# Fitting a minibinder to a Methylobacterium Tat pathway signal protein

A histidine stands out from one strand of this site, with a phenylalanine, a leucine and an aspartate close by, so a visiting side chain can find both nonpolar surface and hydrogen-bond partners around it. The target is a Tat pathway signal protein from Methylobacterium, and the binder is a helical miniprotein of 63 residues. All structures and binding changes described here come from computation, and none has been observed experimentally.

Target sequence: MRFIGLALALACGTASGAEARHAAPPRDLECRDIRRLGDNFLLDLRIRLVFSRARHSYVRLENTGRGWQPVAERPYLAVEPTRIVLADNPSFTTYIERLTGDYYHVDRTGAGLSVWGRCALVGGLNRLF

Starting binder: MTEKEKEKRKKVIIILFLRFQYNLDDEKLKKKYLSQIEEVKKEAKKDDKENYELILKKKKKLV

The predicted pose of the binder on its target:
């Protein structure tokens, strides 16, 4: 009798309905004003992130003035209440702050590139994704 | 070659390096973007040599 009660409690404790319901990424983001961290050197770069919940991934497209080119398809790591984590590994972390739309790609090796910018829903406001 | 063109080339190299960084775990893409960086660097070096030779020719005319 006690094992059944404990199993039900553990099952209830492992699933947050709010977290599961709000874990969906936006469908399509465009990030602009991409600058090198430190000196804010502006790059001629726009980024588009096209998310697929079914594949648990996103396609990164880049536009340097010559049209949109796909440059990667990668898993996203997490969709949290305050940020979307695209990558987090020993070499770098990439994330988006959801309230401000701020995009960060931060090098961890000391030899890589760090950049930041601003993302918005395609056709939307920063704070609504 | 103008200062605007040099800056544009610098931006291209930085963007290609960012792509290389994203793809460190994919040998094919890593190699592709490294190769593209080297090609841009080769063209920059060639253009700088041609500009230097042109400057020398113009300097000769001022004498």
């Amino acid at each position: 009798m006690r094992f059944i009660g404990l199993a039900l409690a553990l099952a209830c404790g492992t699933a947050s309905g709010a977290e599961a319901r709000h874990a969906a990424p936006p469908r399509d983001l465009e990030c602009r004003d991409i600058r090198r961290l430190g000196d804010n050197f502006l790059l001629d770069l726009r980024i588009r992130l096209v998310f697929s919940r079914a594949r648990h991934s996103y396609v990164r497209l880049e536009n340097t003035g010559r049209g949109w080119q796909p440059v990667a398809e990668r898993p996203y790591l997490a969709v949290e209440p305050t940020r979307i984590v695209l990558a987090d590994n020993p070499s770098f972390t990439t994330y988006i702050e959801r309230l401000t739309g701020d995009y960060y790609h931060v090098d961890r090796t000391g030899a890589g590139l760090s950049v930041w910018g601003r993302c918005a829903l395609v056709g939307g406001l920063n704070r609504l994704f | 070659m103008t200062e605007k063109e040099k800056e544009k080339r610098k931006k291209v190299i930085i963007i290609l390096f960012l792509r290389f960084q994203y793809n460190l775990d994919d040998e094919k893409l890593k190699k592709k973007y490294l190769s593209q960086i080297e090609e841009v660097k080769k063209e920059a070096k060639k253009d700088d040599k041609e500009n230097y030779e042109l400057i020398l020719k113009k300097k000769k005319k001022l004498v």

The histidine is H105, and the binder reaches it with the end of helix 1. Early in that helix, E7, K10, K11 and I14 gather around the target's F41, and K11 forms a salt bridge with target D44. Binder I15 lies on the target's L45 and T64, while binder F17 and L18 cover target L113. Binder Q21 and Y22 hydrogen bond to H105, and binder R19 and D25 pair with the target's E62 and R74, respectively.

Each mutant is made from the best design so far, called the reference, and compared with it. The starting binder is the first reference.

## 1. Q21L

Predicted affinity falls sharply with Q21L. In the reference, this glutamine at the end of helix 1 rests against the target's F92 and H105 and hydrogen bonds to H105, D107 and the backbone of L113. The mutant has no reliable bound pose. Leucine is similar in size but lacks the amide, so it probably leaves those polar groups without a partner.

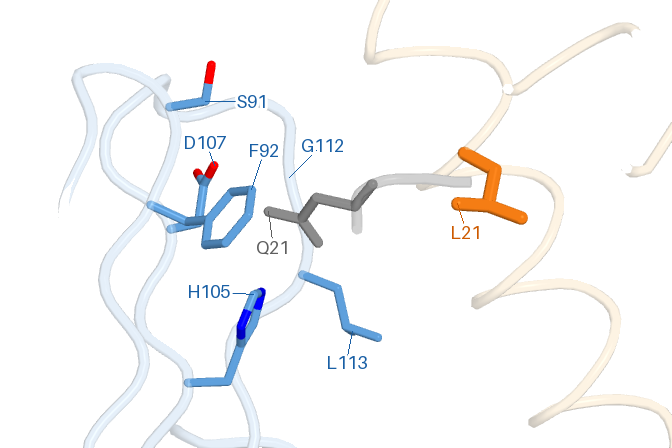
Q21L overlaid on the earlier pose, with the old side chain gray, the new one orange, and target residues including F92, H105 and D107 blue. Throughout, dashed lines are the polar contacts of just the one model drawn; the text counts only contacts that most of the models share.

## 2. E7Q/R19K/D25N

With E7Q/R19K/D25N, computed binding goes far down. The original E7 touches target F41, R19 pairs with target E62 while lying on V71, and D25 pairs with target R74. Conservative as they look, the mutations remove two negative charges and shorten a basic side chain. The mutant cannot be placed with confidence, and the responsibility cannot be divided among the three.

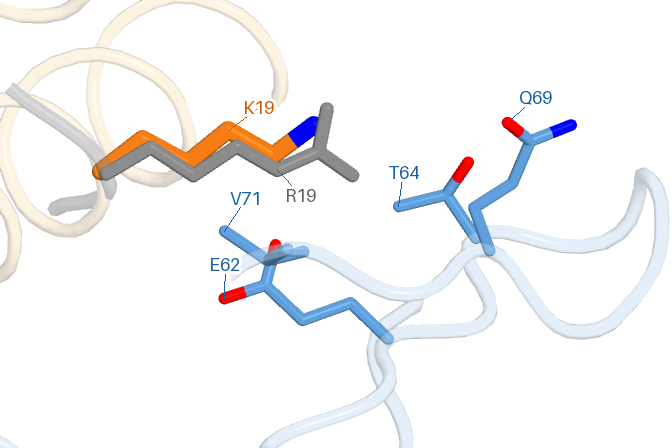
R19K beside the target's E62, T64, Q69 and V71.

## 3. Y22Q

Y22Q raises predicted affinity and becomes the reference. In the loop after helix 1, the tyrosine hydrogen bonds to the target's R60, Y103 and H105 and leans on F92. Glutamine gives up Y103 and F92 but keeps the bonds to R60 and H105, and its backbone now bonds to target R74. Binder N23 also reaches R74, and binder L29 meets target A72. The slimmer residue may let the loop settle more comfortably.

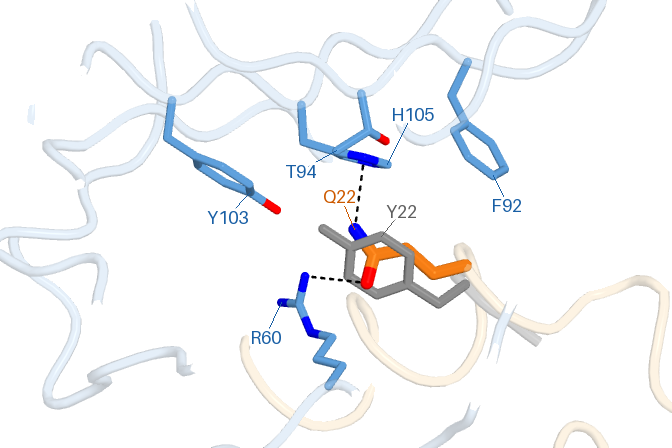
Y22Q among the target's R60, F92, Y103 and H105.

## 4. Q22P

Q22P is far inferior by the score. Proline cannot reproduce the glutamine's hydrogen bonds to the target's R60 and H105, and its ring restricts the backbone. No dependable complex emerges. In this sequence background, the loop presumably finds nothing to replace the lost bonds.

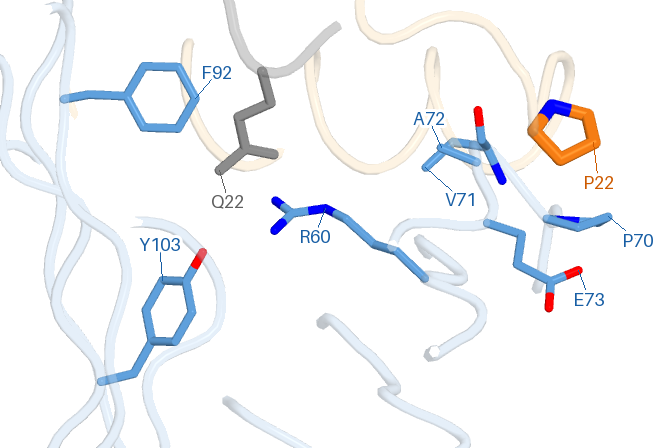
Q22P superimposed on the earlier pose, near target R60, V71, A72 and F92.

## 5. F17I

Computed binding goes down with F17I. The phenylalanine on helix 1 spreads over the target's G112 and L113, whereas isoleucine reaches only L113. Binder L18 and Q21 also stop packing against target H105. A flat ring suits the exposed backbone of a glycine, and losing it may shift the helix a little.

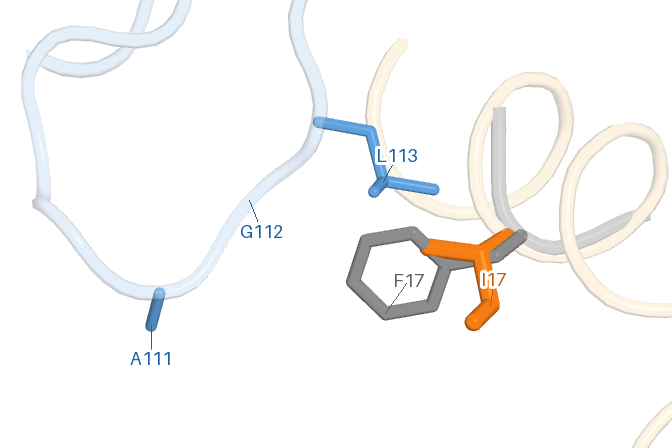
F17I next to target A111, G112 and L113.

## 6. R19Q

R19Q brings a large fall in predicted affinity. The salt bridge from helix 1 to target E62 becomes a neutral hydrogen bond, and the shorter side chain no longer lies on target V71. Binder L29 leaves target A72, and binder Y33 loses its bond to the V71 backbone, although binder I15 gains contact with target D44. Here the arginine seems to help hold this whole edge of the interface.

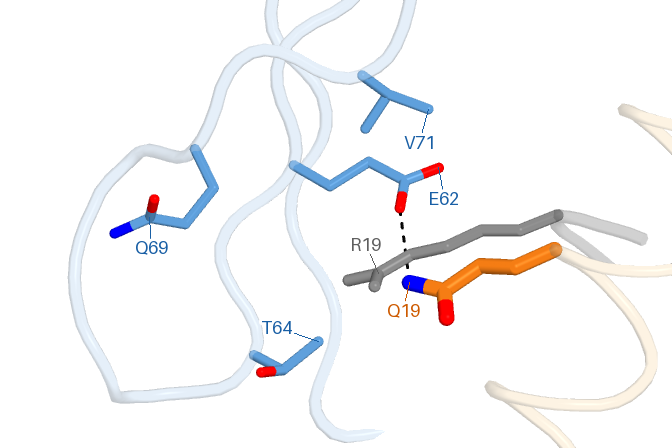
R19Q with the target's E62, T64 and V71.

## 7. E7N/K10A/R19Y

The mutant E7N/K10A/R19Y is much inferior by the score. Alanine removes the binder lysine's positive charge from beside target R36, which might be expected to help. However, both E7 and K10 lose chain length that could cover target F41, and tyrosine cannot form a salt bridge with target E62. Without a trustworthy pose, these remain possible causes only.

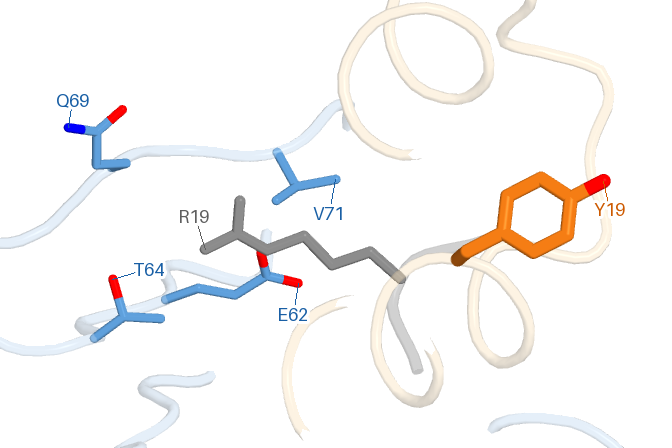
The R19Y mutation of the triple mutant, near target E62, Q69 and V71.

## 8. F17W/Q22I/N23E

For F17W/Q22I/N23E, predicted affinity falls a long way. Tryptophan fails to keep the phenylalanine's hold on the target's G112 and L113. Isoleucine touches target H105 but cannot hydrogen bond to it or to R60. The new glutamate forms a salt bridge with target R74, while binder D25 loses its own. Binder L24 gains target F92, and L29 leaves target A72. The losses apparently outweigh the gains, though no single mutation can be blamed.

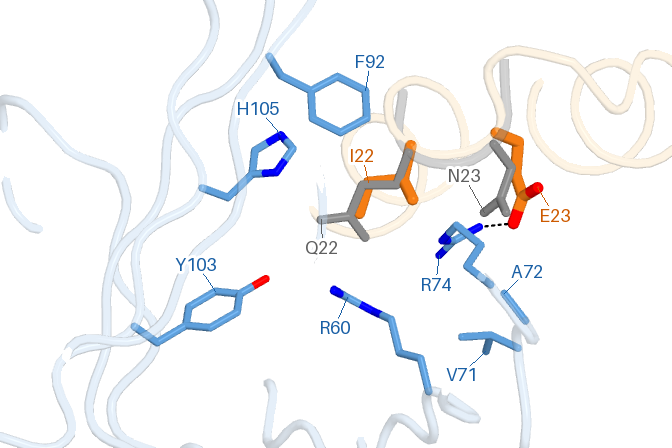
Q22I and N23E amid target R60, R74, F92 and H105.

## 9. R19Y

On its own, R19Y sends computed binding far down. The arginine's pairing with target E62 and contact with V71 give way to an uncertain pose. A rigid, neutral ring is probably a poor substitute for that long, flexible cation. This mutation could account for mutant 7 by itself, which leaves the effects of E7N and K10A unknown.

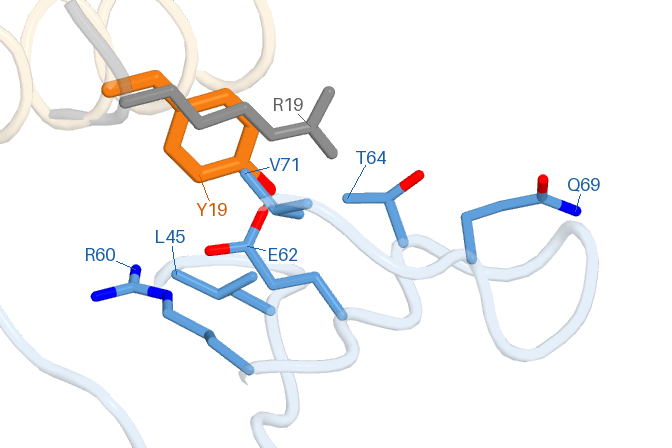
R19Y alone, with target L45, R60, E62 and V71.

## 10. R19Q/Q22P/K58Y

Predicted affinity rises with R19Q/Q22P/K58Y, and all three mutations pass into the reference. On helix 3, K58 has no lasting contact, but the tyrosine hydrogen bonds to target R36 and lies against A111 and L113. Binder Q19 bonds to target E62, and P22 rests on the target's R74 and F92.

Helix 1 adjusts too. Its I14 trades target L113 for R36, F17 leaves target G112, and Q21 exchanges packing on target H105 for F92 and a bond to the S91 backbone. R19Q and Q22P are each very costly alone, so context clearly matters. The new helix 3 contact may support a seating that accommodates them, but K58Y is not tested separately.

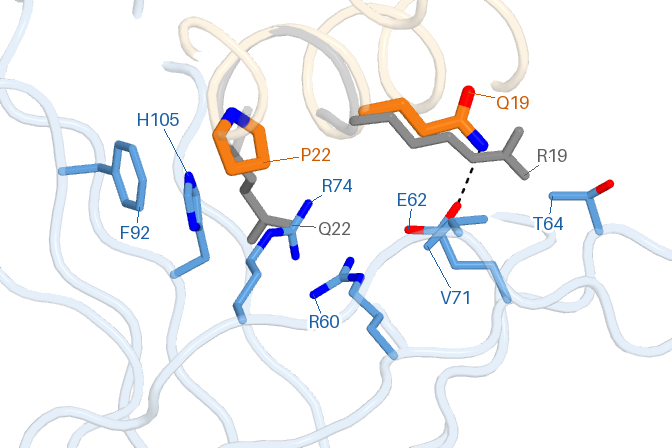
Q22P and R19Q with target E62, R74, F92 and H105.

## 11. E7K

E7K makes computed binding go down steeply. The glutamate, early in helix 1, simply lies against target F41, and the mutant finds no convincing pose. That contact does not explain so large an effect. One possibility is that another positive charge beside binder K10 and K11 unsettles an already lysine-rich helix.

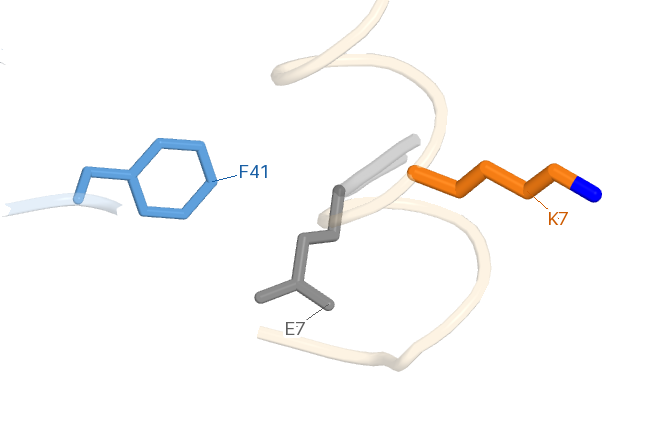
E7K beside the target's F41.

## 12. L54S

By the score, L54S is far inferior to the reference. This helix 3 leucine only grazes target R36, yet with serine the binder's placement becomes uncertain. Direct contact offers little explanation. Serine is small, polar and less favorable in helices, so the cost may lie in the binder's own fold.

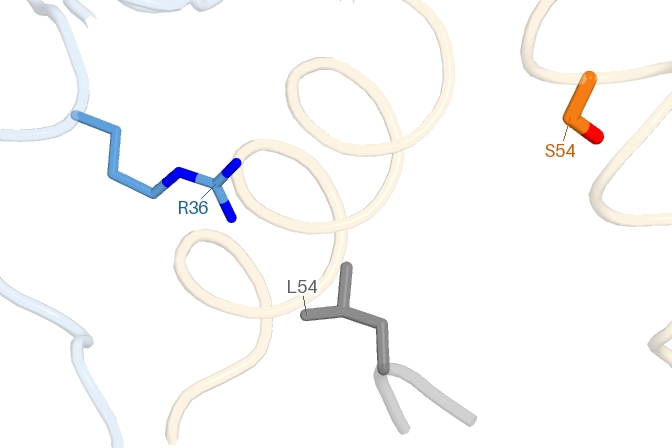
L54S laid over the earlier pose, with target R36.

## 13. E38N

Predicted affinity holds about level with E38N, and the reference keeps its glutamate. The position is on helix 2, where neither side chain makes a persistent contact with the target. Removing a charge this far from the interface appears to matter little.

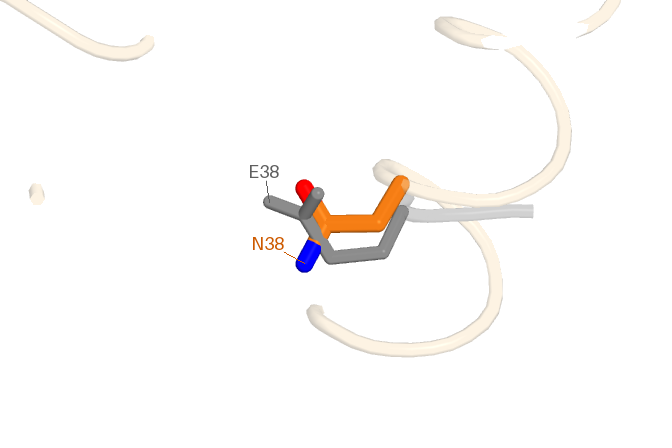
E38N, with no target residue near enough to draw.

## 14. Q21I

With Q21I, predicted affinity falls heavily. The reference glutamine hydrogen bonds to the target's H105, D107 and S91 backbone while packing against F92 and L113. Isoleucine could offer only the packing, and no well-defined complex results. Together with Q21L, this suggests that the pocket needs a polar tip despite its greasy walls.

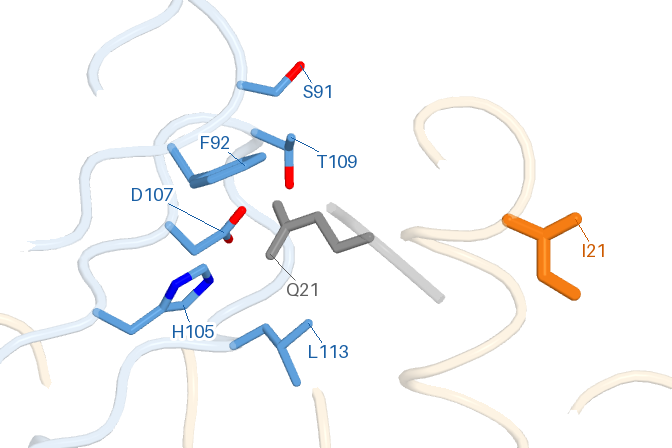
Q21I placed on the earlier pose, among target S91, F92, H105 and D107.

## 15. Q21R/Y58I/K61S

Computed binding goes down for Q21R/Y58I/K61S. Arginine keeps the contacts with target S91 and F92 and forms a salt bridge with D107, but loses the bond to H105. On helix 3, isoleucine retains only target L113, and serine only target A111. Binder L18 and P22 also lose target H105 and F92, respectively. The decline is milder than with a hydrophobic residue at 21, consistent with a polar preference, although the three effects are entangled.

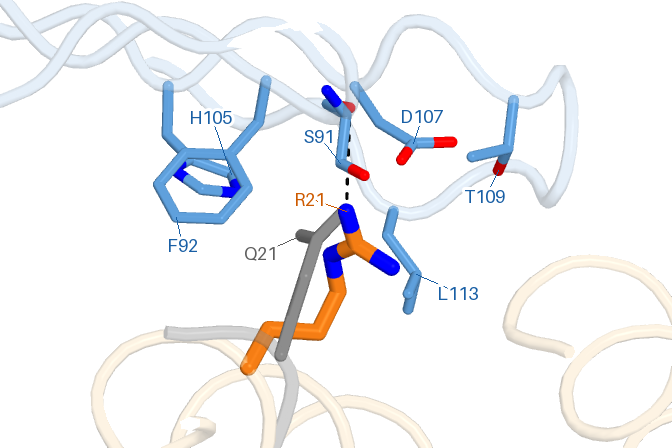
Q21R with the target's S91, F92, H105 and D107.

## 16. K10R

K10R leaves computed binding essentially unchanged and is not carried forward. Both side chains reach from helix 1 to target F41. Arginine avoids the lysine's close approach to the positive target R36, but with no evident benefit, so that repulsion may be minor.

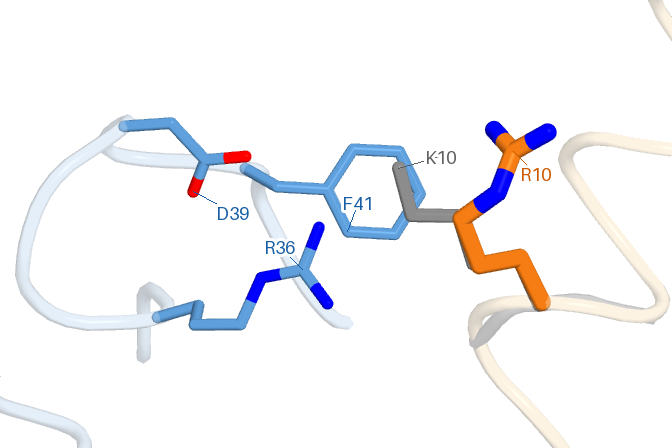
K10R near target R36, D39 and F41.

## 17. L18Q

A large fall in predicted affinity follows L18Q. The leucine projects from helix 1 onto the target's H105, L113 and V115, in the middle of the site. The glutamine mutant has no credible bound arrangement. Burying an amide on this largely nonpolar floor would probably strip away its water without adequate compensation.

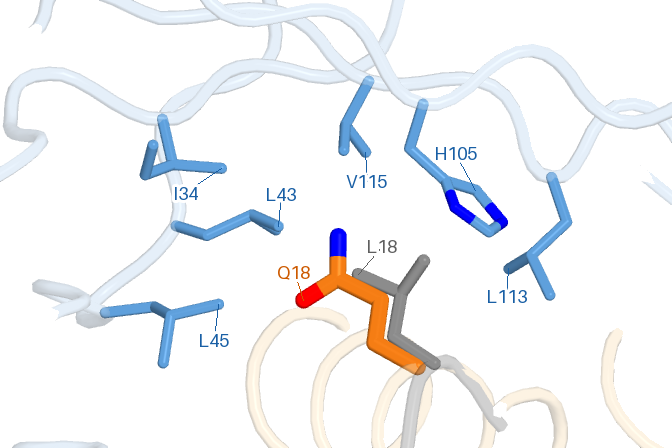
L18Q overlaid on the earlier pose, with target L43, H105, L113 and V115.

## 18. E7I/N23F/Y58R

The combination E7I/N23F/Y58R proves greatly inferior by the score. It alters the side chain lying on target F41, removes the amide that bonds to target R74, and replaces the tyrosine beside target R36 with a positive charge. Repulsion between the arginines is plausible, but the pose is unresolved and any of the three could contribute.

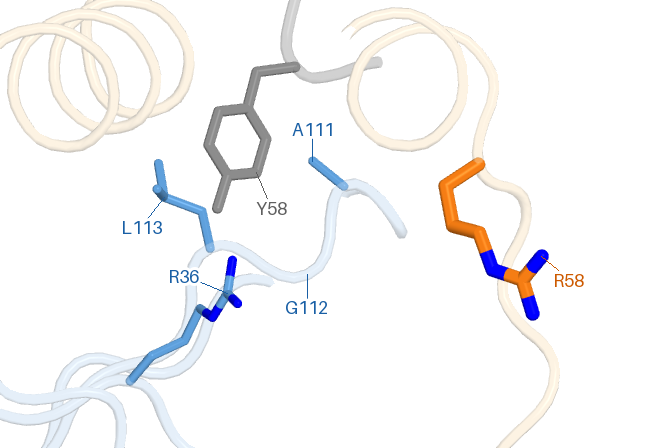
Y58R superimposed on the earlier pose, near target R36, A111 and L113.

## 19. Y33F/Y58M/K61L

Y33F/Y58M/K61L is about equal by the score, so the reference stands. Binder residue 33 brushes target V71 either way, and leucine covers the target's G110 and A111 as the lysine does. Methionine keeps target L113 but gives up A111 and the bond to R36.

Elsewhere, binder Q19 gains packing on target E62 and V71, D25 replaces N23 as a polar partner of target R74, and binder I14 leaves target R36. These changes may offset one another. At least in this combination, the tyrosine's hydrogen bond is dispensable.

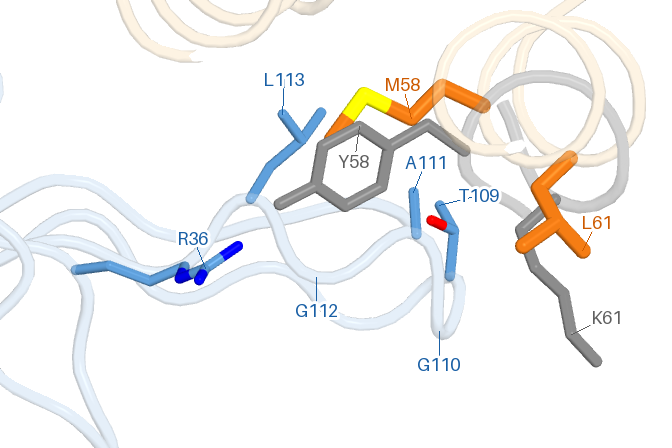
Y58M and K61L beside target R36, G110, A111 and L113.

## The resulting design

The best design is mutant 10, which differs from the start by R19Q/Y22P/K58Y and has far higher predicted affinity. Its proline arrives by way of Y22Q, and its interface is modelled with confidence.

Final sequence: MTEKEKEKRKKVIIILFLQFQPNLDDEKLKKKYLSQIEEVKKEAKKDDKENYELILKYKKKLV

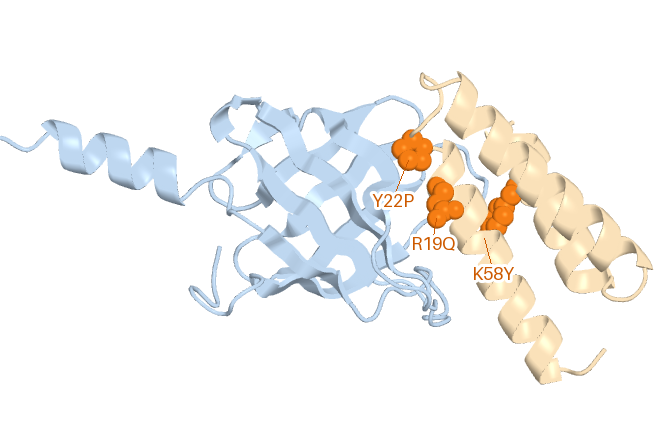
The whole final complex, with the target pale blue, the binder pale orange and the side chains that differ from the start as orange spheres.

## What this target wants from a binder

The predictions favor a helix with a hydrophobic middle and a polar end. Binder I14, I15, F17 and L18 cover the target's F41, L43, L45, L113 and V115. Leucine is preferred to glutamine at 18, and phenylalanine to isoleucine at 17. Binder position 21 is best served by glutamine, whose amide meets the target's H105, D107 and S91 backbone. At the other end, the best design keeps E7 on target F41 and K11 paired with target D44, while position 10 accepts lysine or arginine.

Binder positions 19 and 22 depend on their surroundings. With lysine at 58, the favored pair is arginine and glutamine. Glutamine and proline come out ahead when introduced together with Y58, which joins binder K61 and L62 against the target loop from T109 to L113. Side chains with substantial nonpolar surface seem to suit that loop.

The predictions argue against aliphatic residues at binder position 21, a polar residue at 18, tyrosine at 19, charge reversal at 7, and serine in place of L54, even though that leucine scarcely meets the target.